A phenylalanine at the very end of the target's chain was the most distinctive residue of this site, an aromatic ring just beyond a helix rich in glutamates. The target was cytochrome c from an uncultured Thiotrichaceae bacterium, and the binder was a nanobody. All structures and changes in binding described here came from computation, not from measurement.

Target sequence: MMKIWKILLATLLLLPGYAGAESEPATNEENEAMTISLDSPYDFDETVQTLRSVIEAHNFRTFPDRFLEQGLIDELSVNQRQLSIRFCNFNKLYEALKMEPRLGVLLPCAITVMENEDGDVKLVTANIKAMSRLFDNDQISDLMTELQDSYEAILEEVTF

Starting nanobody, numbered sequentially along its chain: QVQLVESGGGLVQAGGSLRLSCAASGSTSGIYNMGWYRQAPGKQREVVATSSSSGSTKYADSVKGRFTISRDNDKNTVDLQMNNLKPEDTADYYCRASKLLPSGDSDTYWGQGTQVTVSS

Predicted complex (target, then binder):
Amino acid sequence: MMKIWKILLATLLLLPGYAGAESEPATNEENEAMTISLDSPYDFDETVQTLRSVIEAHNFRTFPDRFLEQGLIDELSVNQRQLSIRFCNFNKLYEALKMEPRLGVLLPCAITVMENEDGDVKLVTANIKAMSRLFDNDQISDLMTELQDSYEAILEEVTF
Amino acid sequence: QVQLVESGGGLVQAGGSLRLSCAASGSTSGIYNMGWYRQAPGKQREVVATSSSSGSTKYADSVKGRFTISRDNDKNTVDLQMNNLKPEDTADYYCRASKLLPSGDSDTYWGQGTQVTVSS
């Protein structure tokens, strides 16, 4: 395979050499997803039922969020099913907020179950590990990784 | 972008065995679930068995103890060993795979199906 890049450097009188000691691939240029969405092989009602059970089995407490769902129906006449299940572990939430109070804009996390017009069901959650990097706070890194791993484990268990 | 190819279907007497195989090809990086589904004439498609990339397995109650799903992540294959087959197992069997994209979205792919007929 011809290395045109090296040939151009050799045949041009002066290519501005980038003087970086390392031309590392810019892994920071990777598009880290801010949300994660998985397809459910089950219908909406079964997916929601399983999701509640799996969340509780992972030692999280769920909260009802009927007002958002009802508001979509009442205000917009949207016939598409959507339900957000909010959940937390209060000890981990308190620990996180002590280390980084700005996490209150991301926590407690929710998993949203959606059914489209064709009956396809998806689950969506935030990538809180990725989003929390915006705070530039190394103290929360391990906890955010642990929580994100738990959320992804829940999603995988519900959708296989 | 992902192609799924099933094989191993056919006609078998009740009490017999069959092994279905499914091979994934194309852009297979990010496949997190593979599984087998079936659809009998006039019925809705149903989950038979699933396997996660970590090796967890799940079975429909009607096939537990008789069917075994196995997955080879290096070859991107998922097999279904079907033992002690019954006439009610007669169906088209489909391979399904779900792939997580770098965008955070998922895509689901289906094979064309392989027919299994169990005679009494």
């Amino acid at each position: 395979m011809m290395k045109i890049w090296k040939i151009l450097l050799a045949t041009l009188l002066l290519l501005p050499g980038y003087a970086g000691a390392e031309s590392e691939p810019a892994t920071n240029e990777e598009n880290e997803a801010m949300t994660i969405s998985l397809d459910s092989p089950y219908d909406f009602d079964e997916t929601v039922q399983t999701l509640r059970s799996v969340i509780e089995a992972h030692n999280f407490r769920t909260f009802p969020d009927r007002f958002l769902e009802q508001g979509l129906i009442d205000e917009l006449s949207v016939n598409q099913r959507q339900l957000s299940i909010r959940f937390c572990n209060f000890n981990k939430l308190y620990e996180a907020l002590k280390m980084e109070p700005r996490l209150g804009v991301l926590l407690p996390c929710a998993i949203t179950v959606m059914e489209n017009e064709d009956g396809d069901v998806k689950l969506v959650t935030a990538n809180i590990k990725a989003m929390s990097r915006l705070f530039d706070n190394d103290q929360i890194s391990d906890l955010m990784t642990e929580l994100q791993d738990s959320y992804e484990a829940i999603l995988e268990e519900v959708t296989f | 972008q992902v192609q799924l190819v099933e094989s191993g279907g056919g006609l078998v007497q009740a009490g017999g065995s069959l092994r279905l195989s499914c091979a994934a090809s194309g852009s297979t990086s990010g496949i997190y679930n593979m599984g087998w589904y079936r659809q009998a004439p006039g019925k809705q498609r149903e989950v038979v068995a699933t396997s996660s990339s970590s090796g967890s397995t799940k079975y429909a109650d009607s096939v537990k103890g008789r069917f075994t799903i196995s997955r080879d992540n290096d070859k991107n294959t998922v097999d279904l060993q079907m033992n002690n087959l019954k006439p009610e197992d007669t169906a088209d069997y489909y391979c399904r795979a779900s792939k997580l994209l770098p965008s955070g979205d998922s895509d689901t792919y289906w094979g064309q199906g392989t027919q299994v007929t169990v005679s009494s």

In the starting model, the nanobody's Asn33, Thr50, Ser56 and Lys58 surrounded that terminal residue, Phe160. CDR3, the third binding loop, ran along the target strand from Ser37 to Asp39, while framework residues Tyr37 and Val47 rested against the target's Pro41 and Tyr42, respectively.

Asn33Thr, in CDR1, gave a better predicted binder and became the reference for the following mutants. Asparagine had touched the target's Phe160 and hydrogen-bonded to the backbone of Thr159. Threonine kept only the ring contact, which its compact, partly nonpolar side chain may have suited. The binder's Lys58 also moved its hydrogen bond from target Tyr42 to the Glu157 backbone.

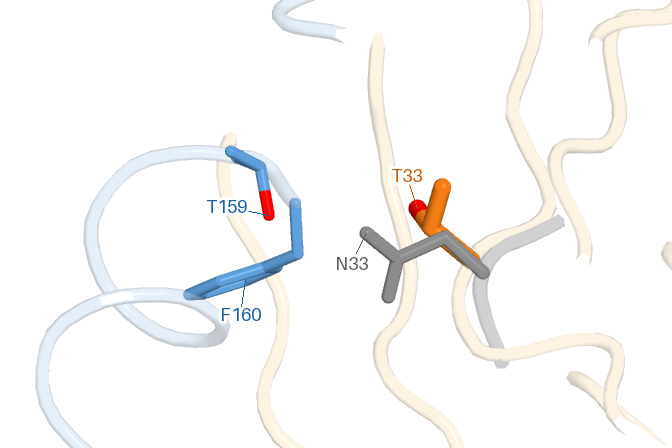
Asn33Thr, with the old side chain in gray, the new one in orange, and target Thr159 and Phe160 in blue. Dashes in these pictures mark polar contacts in a single prediction; a bond that most other predictions lack is treated as absent in the text.

Ser52Gly, in CDR2, left predicted binding about the same and was not kept. Serine had leaned against the target's Glu156 and Phe160, whereas glycine only grazed the ring. At this stage, the side chain seemed dispensable.

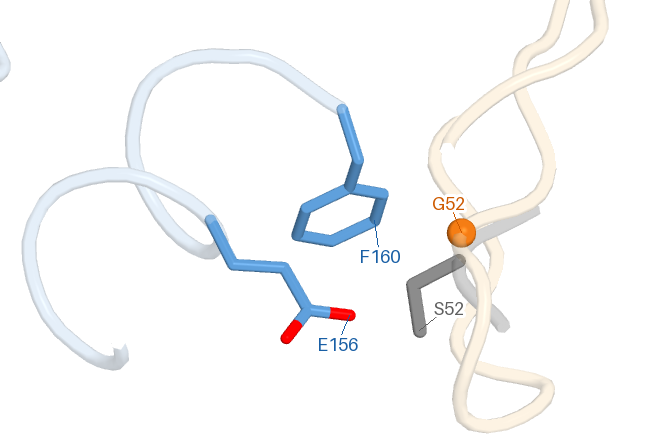
Ser52Gly beside target Glu156 and Phe160.

The CDR1 mutant Tyr32Met was a poorer predicted binder. Methionine preserved the contact with target Leu38 and reached Glu156, but it had no hydroxyl to replace tyrosine's hydrogen bond to the Asp39 backbone. That loss may have mattered, as may the binder's Arg96 leaving target Pro41 and its Lys58 releasing Glu157.

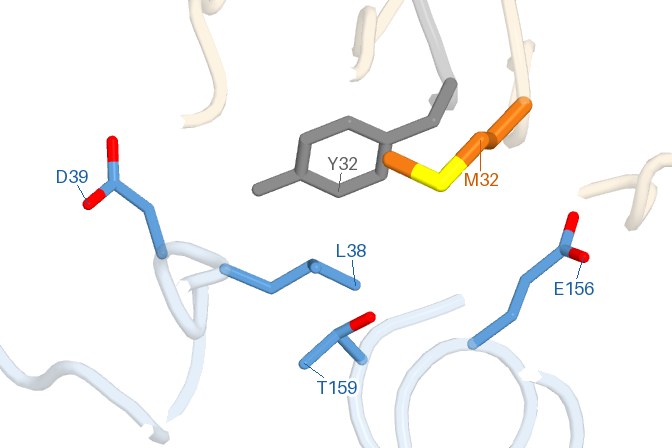
Tyr32Met with target Leu38, Asp39, Glu156 and Thr159.

In CDR3, Thr108Ala also made a poorer predicted binder. Threonine's hydroxyl had bonded to the target's Asp39, and alanine found no lasting partner. The binder's Tyr32 lost its bond to the Asp39 backbone too, suggesting that this small polar residue helped hold its surroundings in place.

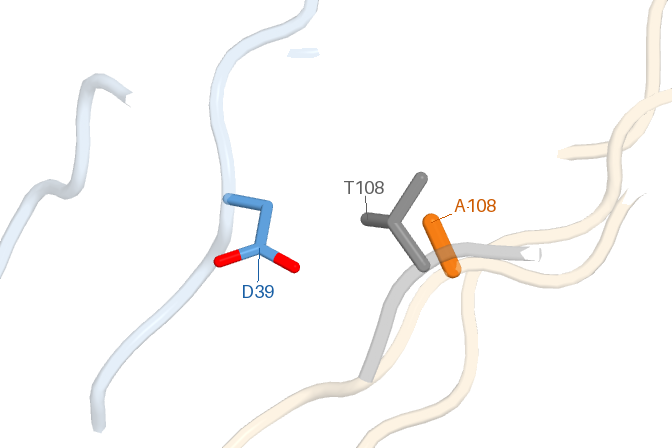
Thr108Ala next to target Asp39.

Ser51Glu made no real difference to predicted binding, so the reference stood. Both side chains at this CDR2 position merely brushed the target's Phe160, and the added charge apparently had little to interact with.

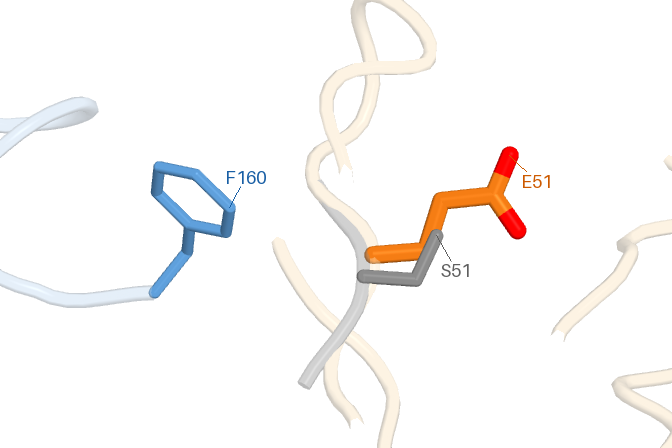
Ser51Glu near target Phe160.

With Ser103Phe, in CDR3, the nanobody was a poorer predicted binder. The large ring made only the glancing contacts with target Ala33 and Thr35 that serine had. Nearby, the binder's Ser106 lost its backbone pairing with target Ser37, which perhaps outweighed gains such as a salt bridge from binder Asp105 to target Lys122.

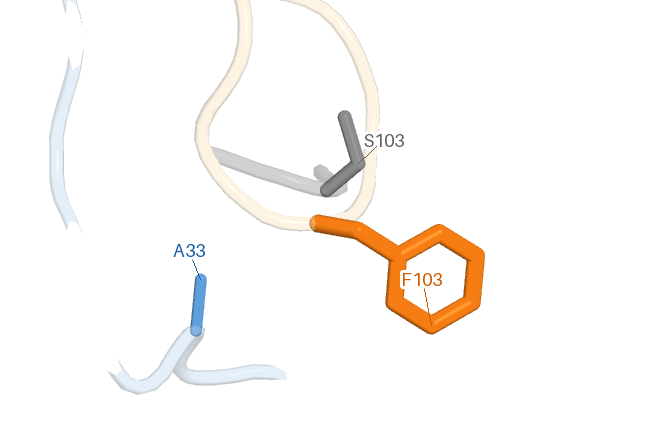
Ser103Phe alongside target Ala33.

Thr50Ile produced a poorer predicted binder. Isoleucine retained this CDR2 position's contact with target Phe160 and added Pro41, while the binder's Lys58 lost its bond to the Glu157 backbone. That bond had also vanished in Ser52Gly at no cost, so the contacts offered no clear explanation.

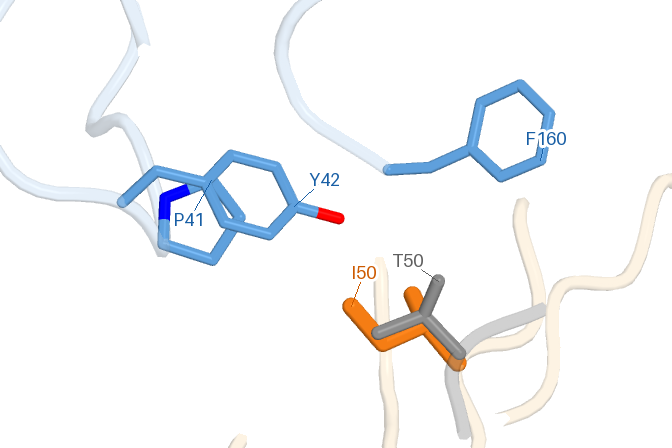
Thr50Ile among target Pro41, Tyr42 and Phe160.

The CDR3 swap Ser106Gly yielded a poorer predicted binder as well. Glycine maintained the backbone pairing with target Ser37, but gave up serine's side-chain bond to that backbone and its contact with Leu38. A side chain that fitted against the strand probably helped here, and glycine may also have loosened the loop.

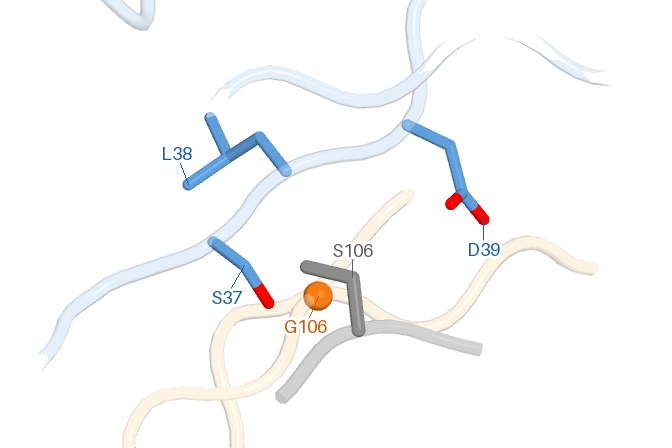
Ser106Gly against target Ser37, Leu38 and Asp39.

Ser52Asn was predicted to bind about as well as the reference and was set aside. Asparagine stayed against the target's Phe160 but no longer met Glu156, and the binder's Lys58 gained a bond to the Phe160 backbone. These small changes may have balanced out.

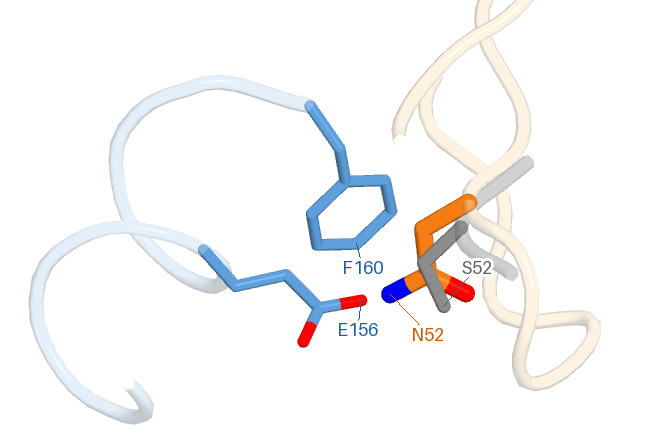
Ser52Asn with target Glu156 and Phe160.

Leu100Arg, in CDR3, was a better predicted binder, making Asn33Thr/Leu100Arg the reference. Leucine had lain against the target's Ile36 and Leu38. Arginine still touched Leu38 and formed salt bridges with Glu152 and Glu156 on the helix. Its long carbon stem and positive tip seemed well matched to a hydrophobic patch with an acidic border.

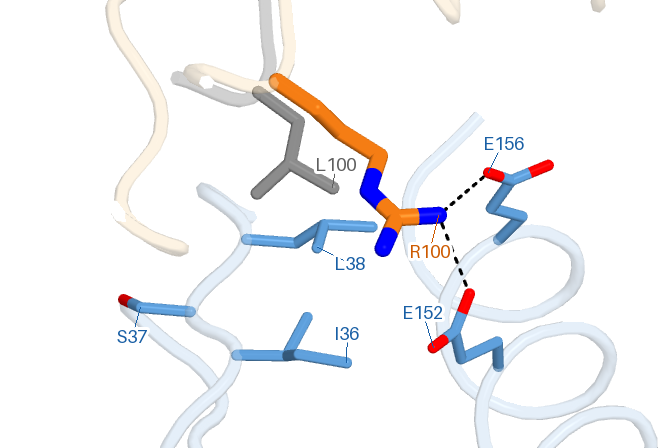
Leu100Arg with target Ile36, Leu38, Glu152 and Glu156.

Ser106Tyr gave a better predicted binder and joined the earlier two swaps in the reference. Serine had by then been hydrogen-bonding to the target's Ser37 and Asp39. Tyrosine traded those bonds for contact with Ile36, Leu38 and Glu156, plus a hydrogen bond to Glu156, and spanning strand and helix was plausibly its advantage. The surroundings shifted too: the binder's Tyr32 moved from target Leu38 and Asp39 to Glu156 and Thr159, and its Arg96 bonded to the Asp39 backbone.

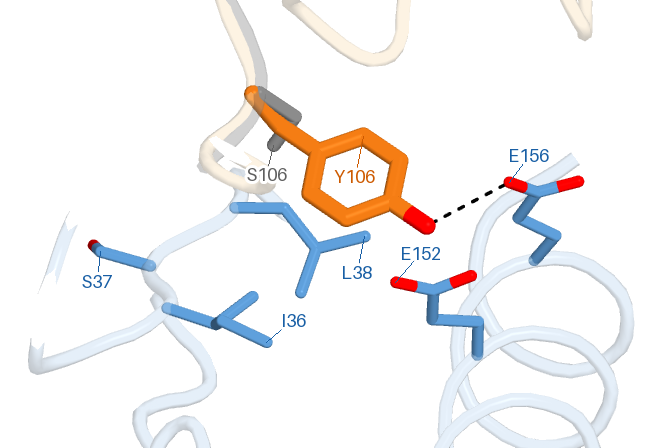
Ser106Tyr near target Ile36, Leu38 and Glu156, with the old binder laid onto the new pose.

Ser52Gly, tried on this new reference, was a far poorer predicted binder. Serine had rested against target Phe160, and glycine held no stable contact at all. That loss alone hardly explained the size of the drop, but the contrast was instructive: a swap tolerated in one background proved costly in another.

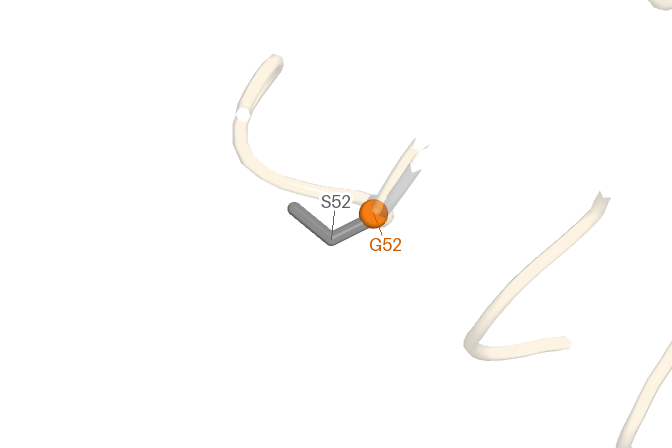
Ser52Gly, with the old binder laid onto the new pose and no target residue close enough to draw.

Predicted binding was essentially unchanged by Thr57Ser, which was not carried forward. Either residue at this CDR2 position only skimmed the target's Phe160, so threonine's methyl group probably contributed little.

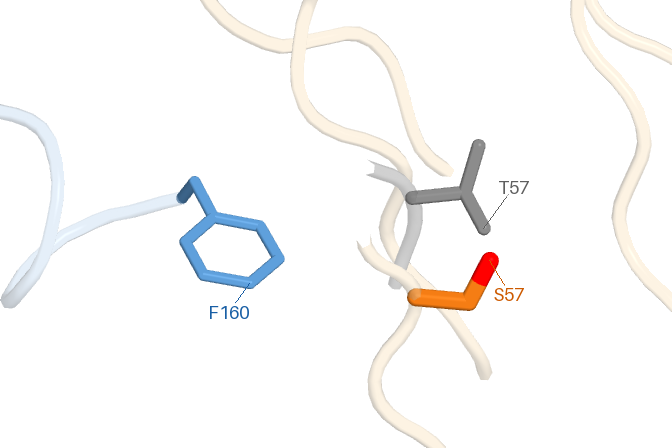
Thr57Ser near target Phe160.

Tyr106Trp made a poorer predicted binder. Tryptophan sat against the target's Ala153 and Glu156, without tyrosine's hydrogen bond or its contacts with Ile36 and Leu38, and the nanobody docked differently. The larger ring system probably could not fit where tyrosine had.

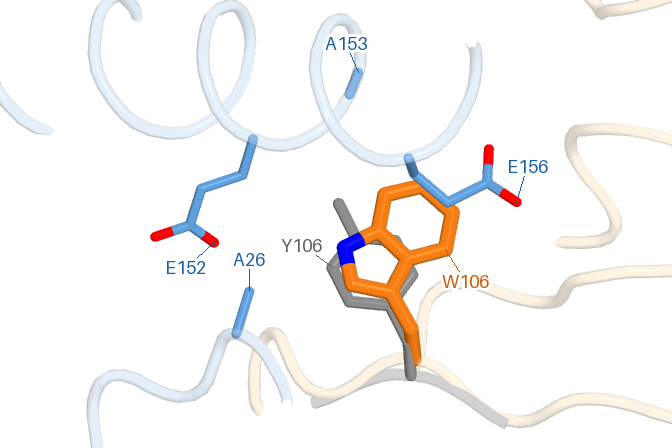
Tyr106Trp near target Glu152, Ala153 and Glu156, with the old binder laid onto the new pose.

At the same position, Tyr106Arg was a far poorer predicted binder. The complex could not be modelled reliably, so arginine's contacts were unknown. Despite the target's nearby glutamates, a flexible positive side chain was apparently no substitute for tyrosine's ring and hydroxyl.

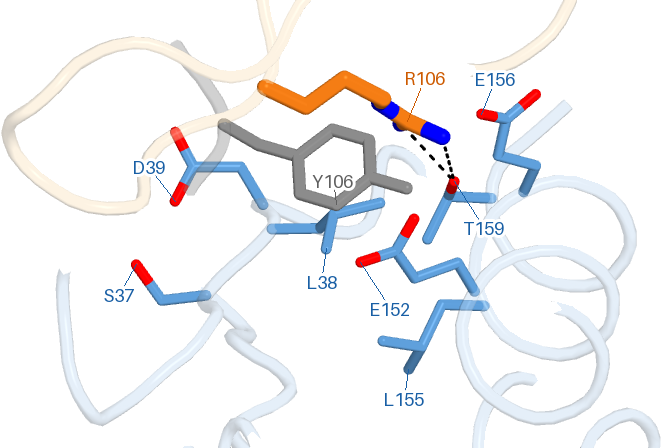
Tyr106Arg with target Leu38, Asp39, Glu152 and Glu156.

Gly104Asn, in CDR3, resulted in a much poorer predicted binder. Glycine had scarcely met the target's Ile36, and the mutant had no trustworthy placement, so contacts could not explain the result. The loop may have needed glycine's small size or unusual backbone freedom.

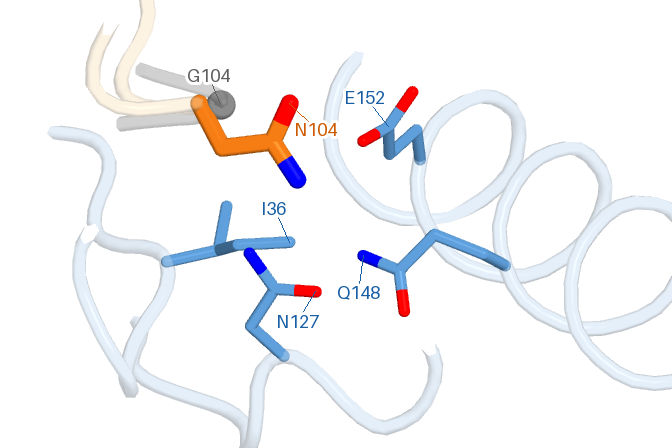
Gly104Asn with target Ile36, Asn127, Gln148 and Glu152.

The Thr108Tyr mutant was a far poorer predicted binder. Threonine had still been bonded to target Asp39, whereas with tyrosine no convincing arrangement emerged. Together with the alanine result, this suggested a need for a hydroxyl on a short side chain.

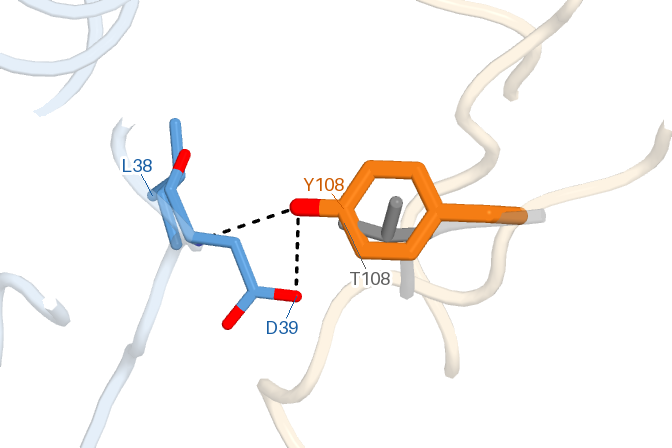
Thr108Tyr beside target Leu38 and Asp39.

Thr33Arg likewise gave a much poorer predicted binder. Threonine had nestled against the target's Phe160, but the mutant's position on the target was uncertain. A long, charged residue may have crowded a space that accommodated asparagine and threonine.

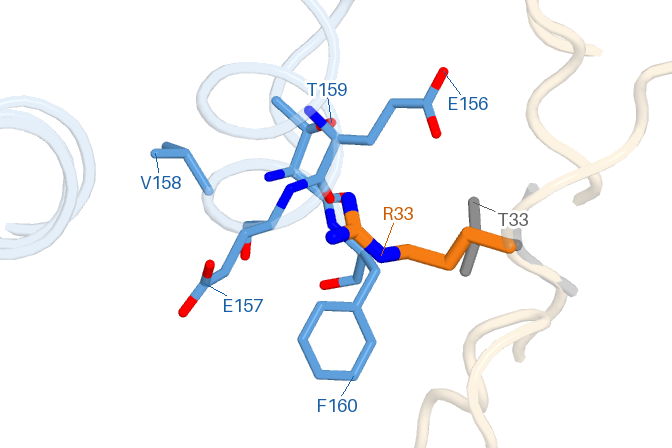
Thr33Arg laid onto the earlier design's pose, with target residues Glu156 through Phe160.

The best design overall was Asn33Thr/Leu100Arg/Ser106Tyr, a far better predicted binder than the starting nanobody, with a confidently modelled interface.

Final sequence: QVQLVESGGGLVQAGGSLRLSCAASGSTSGIYTMGWYRQAPGKQREVVATSSSSGSTKYADSVKGRFTISRDNDKNTVDLQMNNLKPEDTADYYCRASKRLPSGDYDTYWGQGTQVTVSS

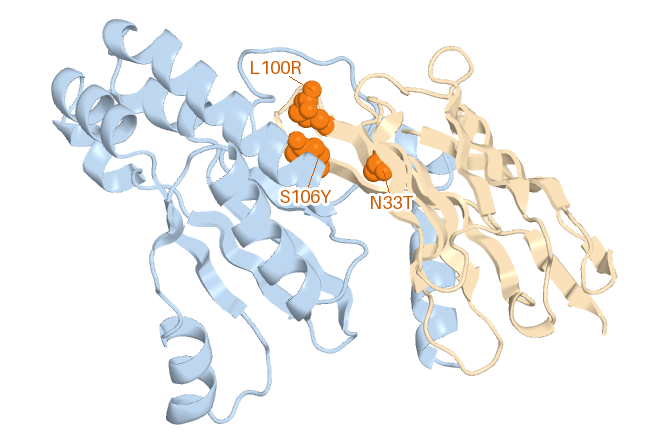
The final complex, with the target in pale blue, the binder in pale orange and the side chains that differ from the start as orange spheres.

Around the target's Phe160, the predictions favored compact binder residues: threonine at 33 and 50 and serine at 52, with Tyr32, Ser56 and Lys58 also lining the ring. Where the target's hydrophobic Ile36 and Leu38 met its acidic helix, they favored arginine at binder position 100 to pair with Glu152 and Glu156, and tyrosine at 106 to cover the strand while bonding to Glu156. The target's Asp39 was best served by a short hydroxyl-bearing residue at binder position 108. The binder's Tyr37, Val47 and Arg96 covered the target's Pro41 region, though none was varied.

The predictions argued against bulkier replacements at binder positions 33, 50, 103, 104 and 108, against methionine at 32, and against glycine, tryptophan or arginine at 106. They also disfavored removing the hydroxyl at 108 or, once Arg100 and Tyr106 were in place, the side chain at 52.